Researcher: How does a binder grip a surface where greasy side chains lie among charged ones, mostly acids? Our target is a nucleotidyltransferase domain-containing protein from Anaerovorax odorimutans, and the binder is an 85-residue minibinder.

Target: MCSKDTLDAILKRVCERAKSEFGSQLNSVILYGSYAREDYDDESDIDVMVIVDLPASKVKEFNRAFSDFSLELDLQYDIVVSLLLQDKATFERWKGSSPFFKNVIKEGVEFVA

Starting binder: SLYFLFLAIKREIRKLPKPYRKGALEILKAVFDPDSEEALKEFLEKVKEMVKSGNISDEEFKEKVKEMKEELSKYSPAILEVPNQ

This is the structural model for those sequences.
Amino acid sequence: MCSKDTLDAILKRVCERAKSEFGSQLNSVILYGSYAREDYDDESDIDVMVIVDLPASKVKEFNRAFSDFSLELDLQYDIVVSLLLQDKATFERWKGSSPFFKNVIKEGVEFVA
Amino acid sequence: SLYFLFLAIKREIRKLPKPYRKGALEILKAVFDPDSEEALKEFLEKVKEMVKSGNISDEEFKEKVKEMKEELSKYSPAILEVPNQ
């Protein structure tokens, strides 16, 4: 189970990494899922979405680097970090109709870049 | 997709007893390197088998890891270089 101090440390690392990579293209970092709802248990992931103002094809080019980064967090903190990169245009298009995006909006805690 | 398999494996590894999780994550890092969907699927199957095994000794775990790495090495010899821990 992840402490609040550990959760805060992980989120800080994600924000710093995302800002370093995307600069002004970084739209937001959103904590969602059980940690955002405060109903997590020992089996829960830390679910984080990074929304980037780049075309979807460009965002996909960073999937490997951010997957590798998430493994570094997993190893350091002994937890699963689910880190999803999402292009802004797709998020905005589907946020009113996709059950997944609707849940992210409903429960998410946003960290502005 | 490769990312969903990657995440599924991380979630399955969390079902292993804590002492074994770090070693499994190191192997995942190596298995992820070839960008092979087949390698990730096979690794997921192996982790699921280890989860089902239940209570195993450290020595039994290391032997299963060694066997798994040998079987996965067909996707990349570099997988054999991950320490057995």

Modeller: The binder sets two helices against a target helix bearing Leu71 and Leu75, and the neighbouring loop and strand. All structures and binding effects here are computed, with no experimental test.

Researcher: Does the binder mutation Arg14→Phe, in helix 1, improve affinity?

Modeller: Yes, predicted affinity improves. Arginine hydrogen-bonds to the backbone of target Asp42 and Asp78. Phenylalanine gives up those bonds, keeps the packing on Ile79 and Val80, and also lies against Asp78. This loop seems to suit a flat ring. Phe14 enters the working design.

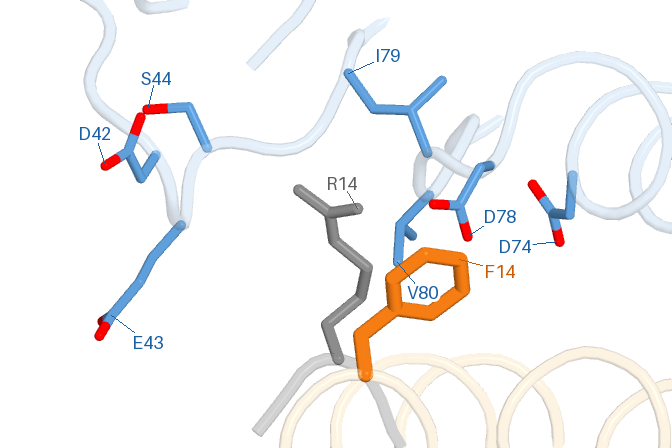
Arg14→Phe beside target Asp78, Ile79 and Val80, with the old side chain gray, the new one orange and target residues blue. Here and below, any dashes link polar atoms that lie close in one sampled model; the text goes by what most predictions agree on, which may be fewer bonds.

Researcher: Up, down or flat after Phe32→Asn, in helix 2?

Modeller: Up, by prediction, so it stays. The ring rests on target Arg64 and Ser67. Asparagine keeps the backbone hydrogen bond to Arg64 and adds a bond to Ser67, plausibly a better match for polar neighbours. Binder Lys22 and Lys29 also gain packing.

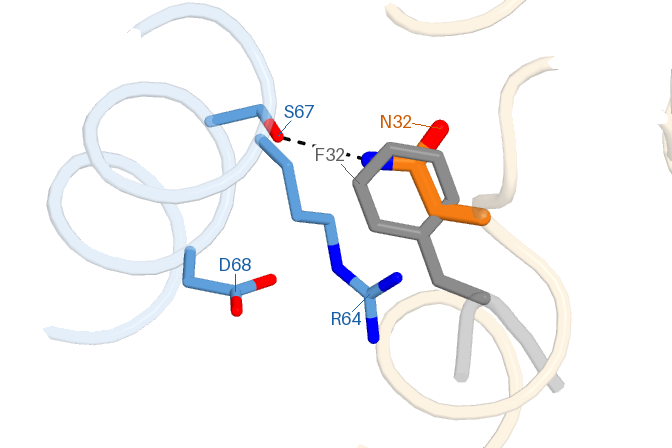
Phe32→Asn near target Arg64, Ser67 and Asp68.

Researcher: Is Asp33→Gly bad news for binding?

Modeller: Neither good nor bad in the model. Both residues only graze target Arg64, so there is little to lose. Asp33 remains.

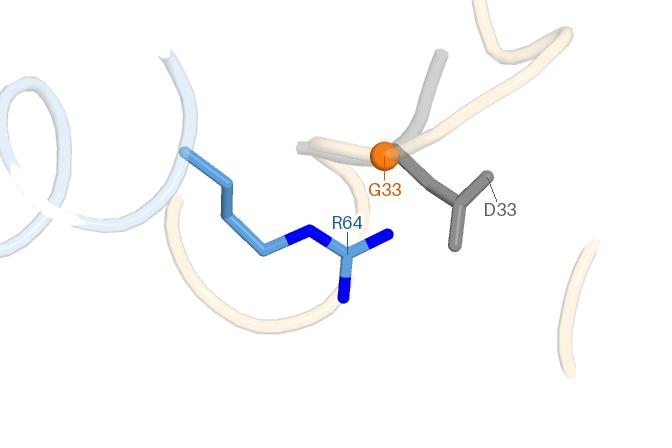
Asp33→Gly near target Arg64.

Researcher: Does Leu7→Phe give better affinity?

Modeller: No, predicted affinity is poorer. Leucine sits on target Ser82, and the ring reaches Leu83 too. Binder Tyr3 trades its hydrogen bond to Ser82 for bonds to Asn63 and the Leu85 backbone. The bulk may disturb the fit along this strand, so Leu7 stays.

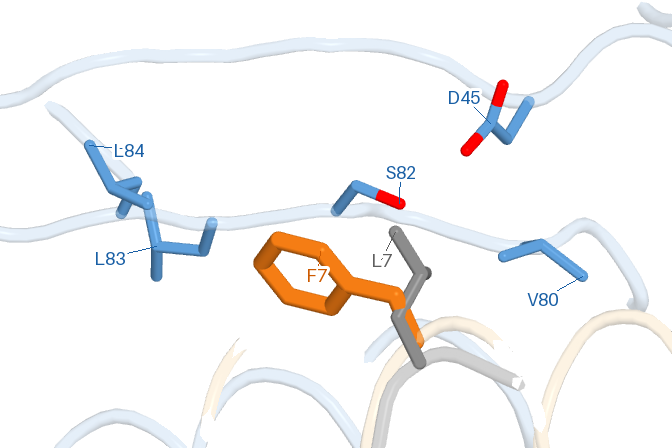
Leu7→Phe beside target Ser82 and Leu83.

Researcher: Which way does binding go with Phe14→Val + Leu25→Lys?

Modeller: Far down, with no reliable modelled pose, and the pair is dropped. Phe14 normally covers target Asp74 and Asp78 through Val80, while Leu25 contacts Leu75. Shrinking one and charging the other probably weakens two nonpolar contacts, but their shares can't be separated.

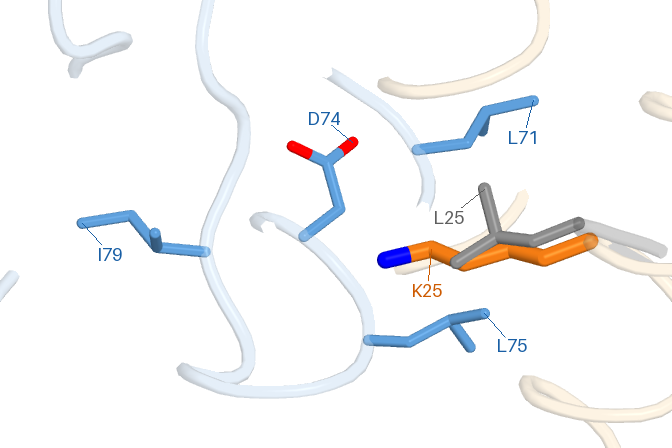
Leu25→Lys near target Leu71, Asp74 and Leu75.

Researcher: Does Lys29→Arg hurt?

Modeller: It is predicted to be neutral. Arginine still leans on target Leu71 and gains a salt bridge to Glu72, but loses the Asp68 packing and the backbone bond to Arg64. That looks like an even trade, and Lys29 remains.

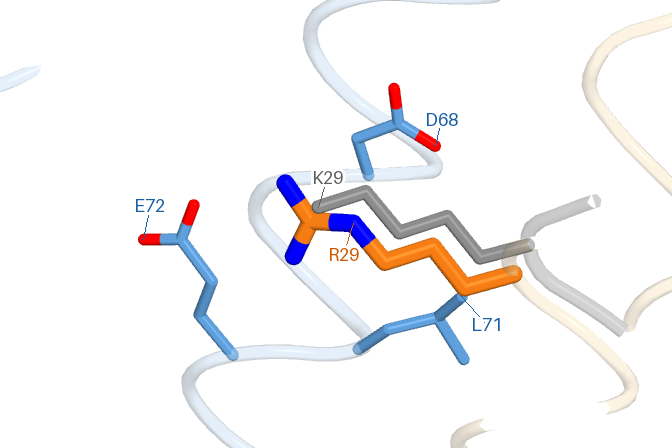
Lys29→Arg among target Asp68, Leu71 and Glu72.

Researcher: Is affinity better with Phe14→Arg + Leu28→Phe + Asn32→Lys?

Modeller: No, it is computed to be far poorer. Arg14 bonds to the target's Asp42 backbone but leaves Asp74 and Asp78. Phe28 packs on Leu71, while binder Phe6 loses that contact. Lys32 swaps the Ser67 bond for a salt bridge to Asp68. Undoing the earlier gain at 14 probably contributes, and none is kept.

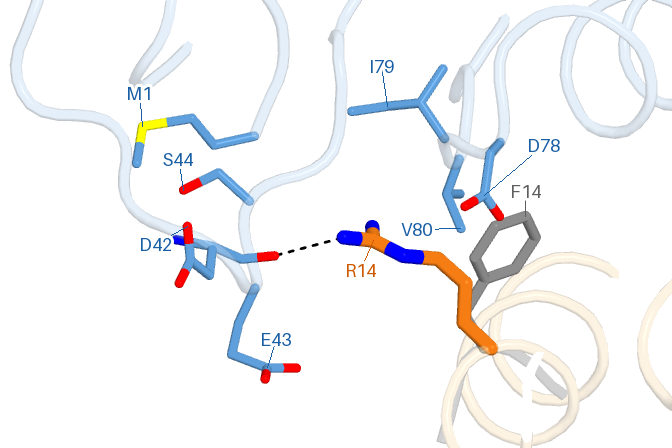
Phe14→Arg beside target Asp42, Ile79 and Val80.

Researcher: Up, down or flat for Phe14→His + Arg21→Lys + Leu25→Phe?

Modeller: Flat, as modelled, so the working design stands. Histidine, another ring, covers the same residues and hydrogen-bonds to target Asp74. Lys21 preserves the salt bridge to Asp78, and Phe25 spreads from Leu75 onto Leu71 and Asp74. Against that, binder Lys10 loses its Val80 packing and Lys18 its Asp78 bridge.

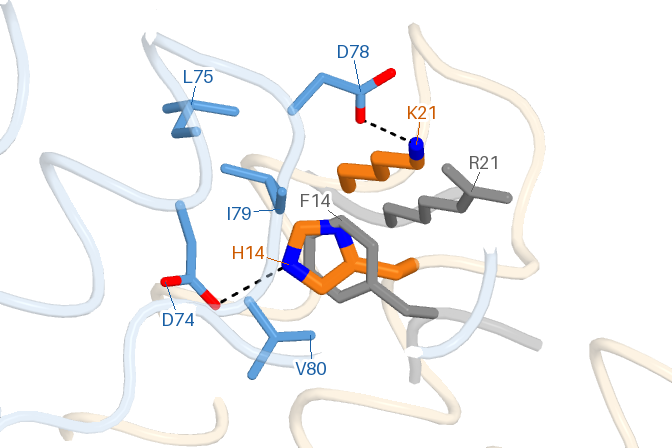
Phe14→His + Arg21→Lys near target Asp74, Asp78, Ile79 and Val80.

Researcher: Is Leu7→Arg + Asp33→Glu a setback?

Modeller: Predicted binding hardly moves, and neither is adopted. Arg7 exchanges packing on target Ser82 for salt bridges to Asp45 and Asp47, while binder Tyr3 loses its Ser82 bond. Glu33 still only brushes Arg64. The new charge pairs may merely repay what is lost.

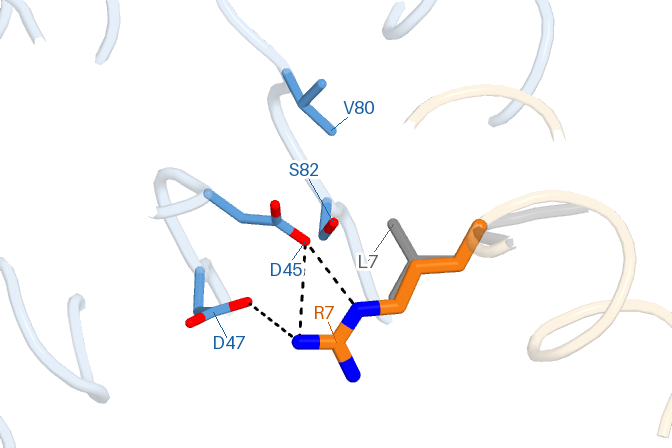
Leu7→Arg near target Asp45, Asp47 and Ser82.

Researcher: Does Lys22→Pro + Gly23→Val raise affinity?

Modeller: Yes, predicted affinity rises, and both are kept. The contacts don't explain it: proline touches target Leu75 as lysine does, and position 23 has no lasting contact either way. A stiffer binder backbone is one possibility.

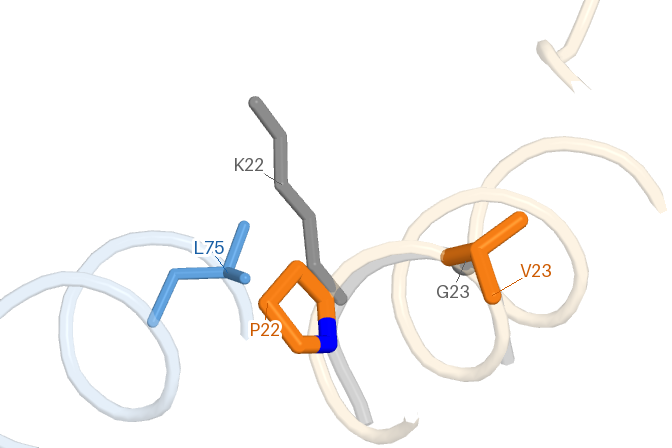
Lys22→Pro + Gly23→Val near target Leu75.

Researcher: Where does Tyr3→Glu + Glu26→Leu + Pro34→Ala take binding?

Modeller: Up in the model, and all three join the working design. Glu3 hydrogen-bonds to target Asn63, replacing tyrosine's contacts with Ser82, Leu83 and Leu84. Position 26 still skims Leu75, and 34 makes no steady contact. Binder Lys29 now bridges to Asp68 and Asp33 to Arg64, though Asp33 also nears the like-charged Asp68. The Lys29–Arg64 and Asn32–Ser67 hydrogen bonds go. No single mutation can take the credit.

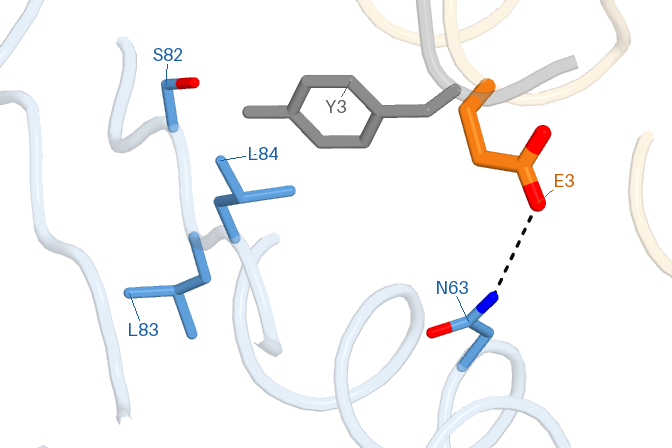
Tyr3→Glu near target Asn63, Ser82, Leu83 and Leu84.

Researcher: Is Phe14→Ile + Leu28→Tyr harmful?

Modeller: Yes, the predicted loss is large, so both are dropped. The pose shifts, with Ile14 keeping target Val80 but moving onto Glu43, Ser44 and Asp45. Tyr28 contacts Leu71 as leucine does, while binder Phe6 and Lys10 lose it. A branched chain may replace the ring poorly, or Tyr28 may crowd its neighbours.

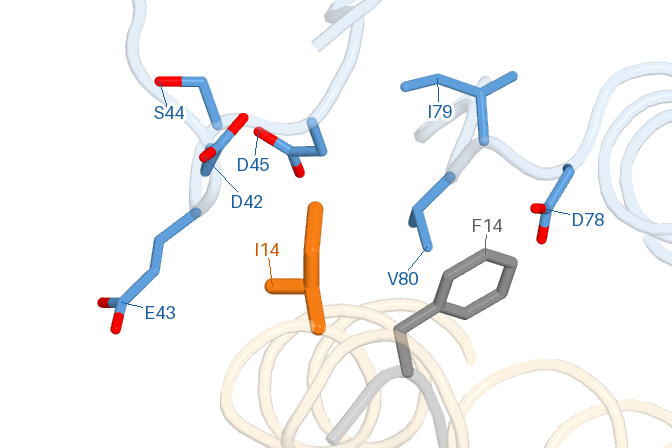
Phe14→Ile near target Glu43, Ser44, Asp45 and Val80.

Researcher: Does Lys29→Asp improve affinity?

Modeller: No, modelled affinity is poorer. Packing on target Leu71 survives, but the salt bridge to Asp68 becomes a meeting of two negative charges, the likely cost. Lys29 stays.

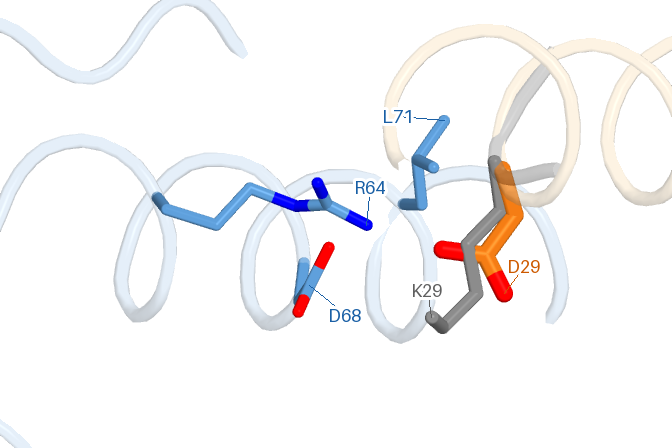
Lys29→Asp beside target Asp68 and Leu71.

Researcher: Up, down or flat with Asp35→Asn, in the loop after helix 2?

Modeller: Flat, by prediction. The salt bridge to target Arg64 becomes a hydrogen bond, suggesting the charge isn't essential. Asp35 remains.

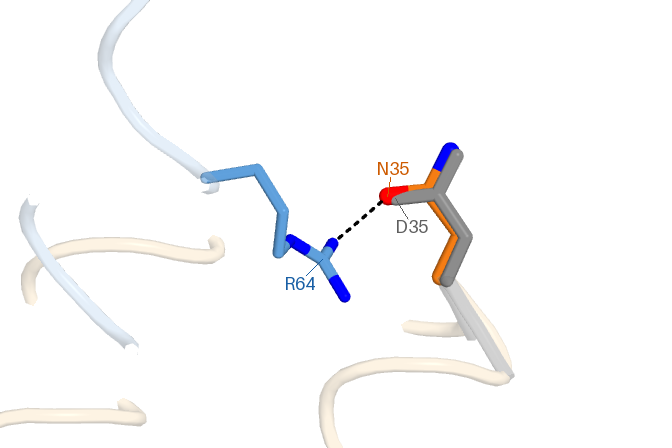
Asp35→Asn beside target Arg64.

Researcher: Is Leu25→Tyr + Lys29→Glu bad for binding?

Modeller: The computed effect is about neutral, and neither is kept. Tyr25 retains the packing on target Asp74 and Leu75, adds Leu71 and hydrogen-bonds to Asp74. Glu29 packs on Asp68 and Leu71 but brings like charges together, and binder Arg21 loses its Asp78 bridge. Tyrosine may offset the acid, or the longer glutamate may be better tolerated than aspartate.

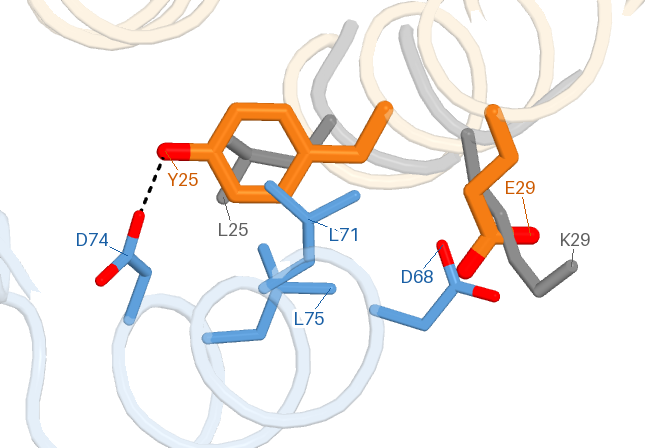
Leu25→Tyr + Lys29→Glu along target Asp68, Leu71, Asp74 and Leu75.

Researcher: Does Phe6→Leu + Asp35→Gly bring better affinity?

Modeller: No, predicted affinity is about equal, and the working design stands. Leu6 loses the ring's packing on target Leu71 and scarcely reaches Ser67, while Gly35 gives up the Arg64 bridge. The contacts don't explain why this costs so little.

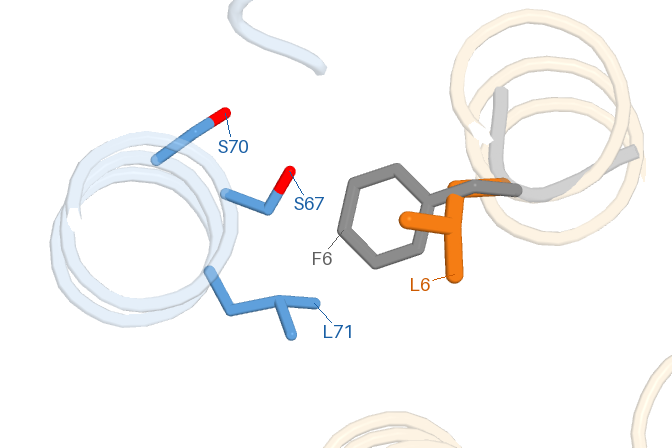
Phe6→Leu near target Ser67, Ser70 and Leu71.

Researcher: Which way does binding move with Phe14→Arg + Pro22→Lys + Val23→Lys?

Modeller: Far down, in the prediction, so none is kept. Arg14 regains backbone bonds to target Asp42 and Asp78 but loses the ring's packing on Asp74 and Asp78. Lys22 rests on Leu75, which proline by now only grazes, and Lys23 has no steady contact. Two earlier gains are undone together, and both may matter.

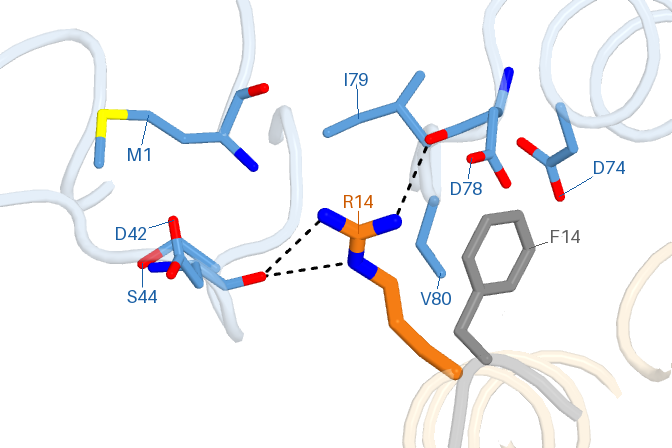
Phe14→Arg beside target Asp42, Asp78, Ile79 and Val80.

Researcher: Which design comes out best, and what does this target want?

Modeller: The best carries Tyr3→Glu + Arg14→Phe + Lys22→Pro + Gly23→Val + Glu26→Leu + Phe32→Asn + Pro34→Ala. It is predicted to bind far better than the start, with a confidently modelled interface.

Final binder: SLEFLFLAIKREIFKLPKPYRPVALLILKAVNDADSEEALKEFLEKVKEMVKSGNISDEEFKEKVKEMKEELSKYSPAILEVPNQ

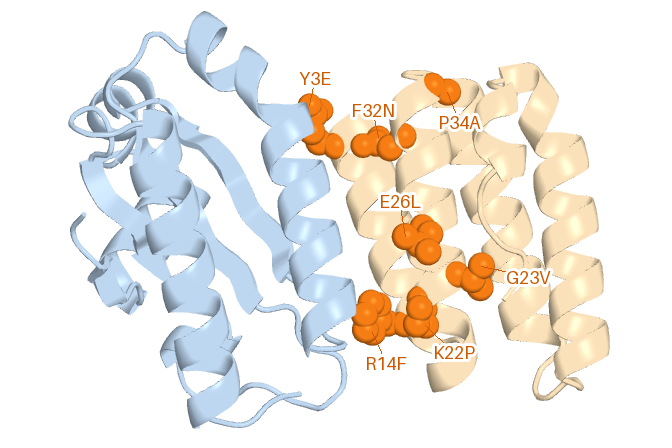
The final complex, with the target pale blue, the binder pale orange and side chains that differ from the start as orange spheres.

Modeller: The predictions favor a ring at binder position 14, over target Asp78 through Val80. Phenylalanine helps on its own, and histidine is tolerated alongside other mutations. They favor Asn32 over phenylalanine beside target Arg64, and a long, positive side chain at 29, over Leu71 and near its acidic neighbours. Leucine at 25 and 28 covers target Leu75 and Leu71, and rings at 25 are tolerated in combination.

Binder Lys10, Arg11, Lys18 and Arg21 pair with target Asp74, Asp45 and Asp78, though none is tested alone. Pro22 with Val23, and Glu3 with Leu26 and Ala34, are favored only as groups, while 6, 33 and 35 look permissive. The predictions argue against Phe7 and Asp29, and against arginine at 14. Valine or isoleucine at 14 and rings at 28 are also suspect, though they appear only within combinations that fare badly.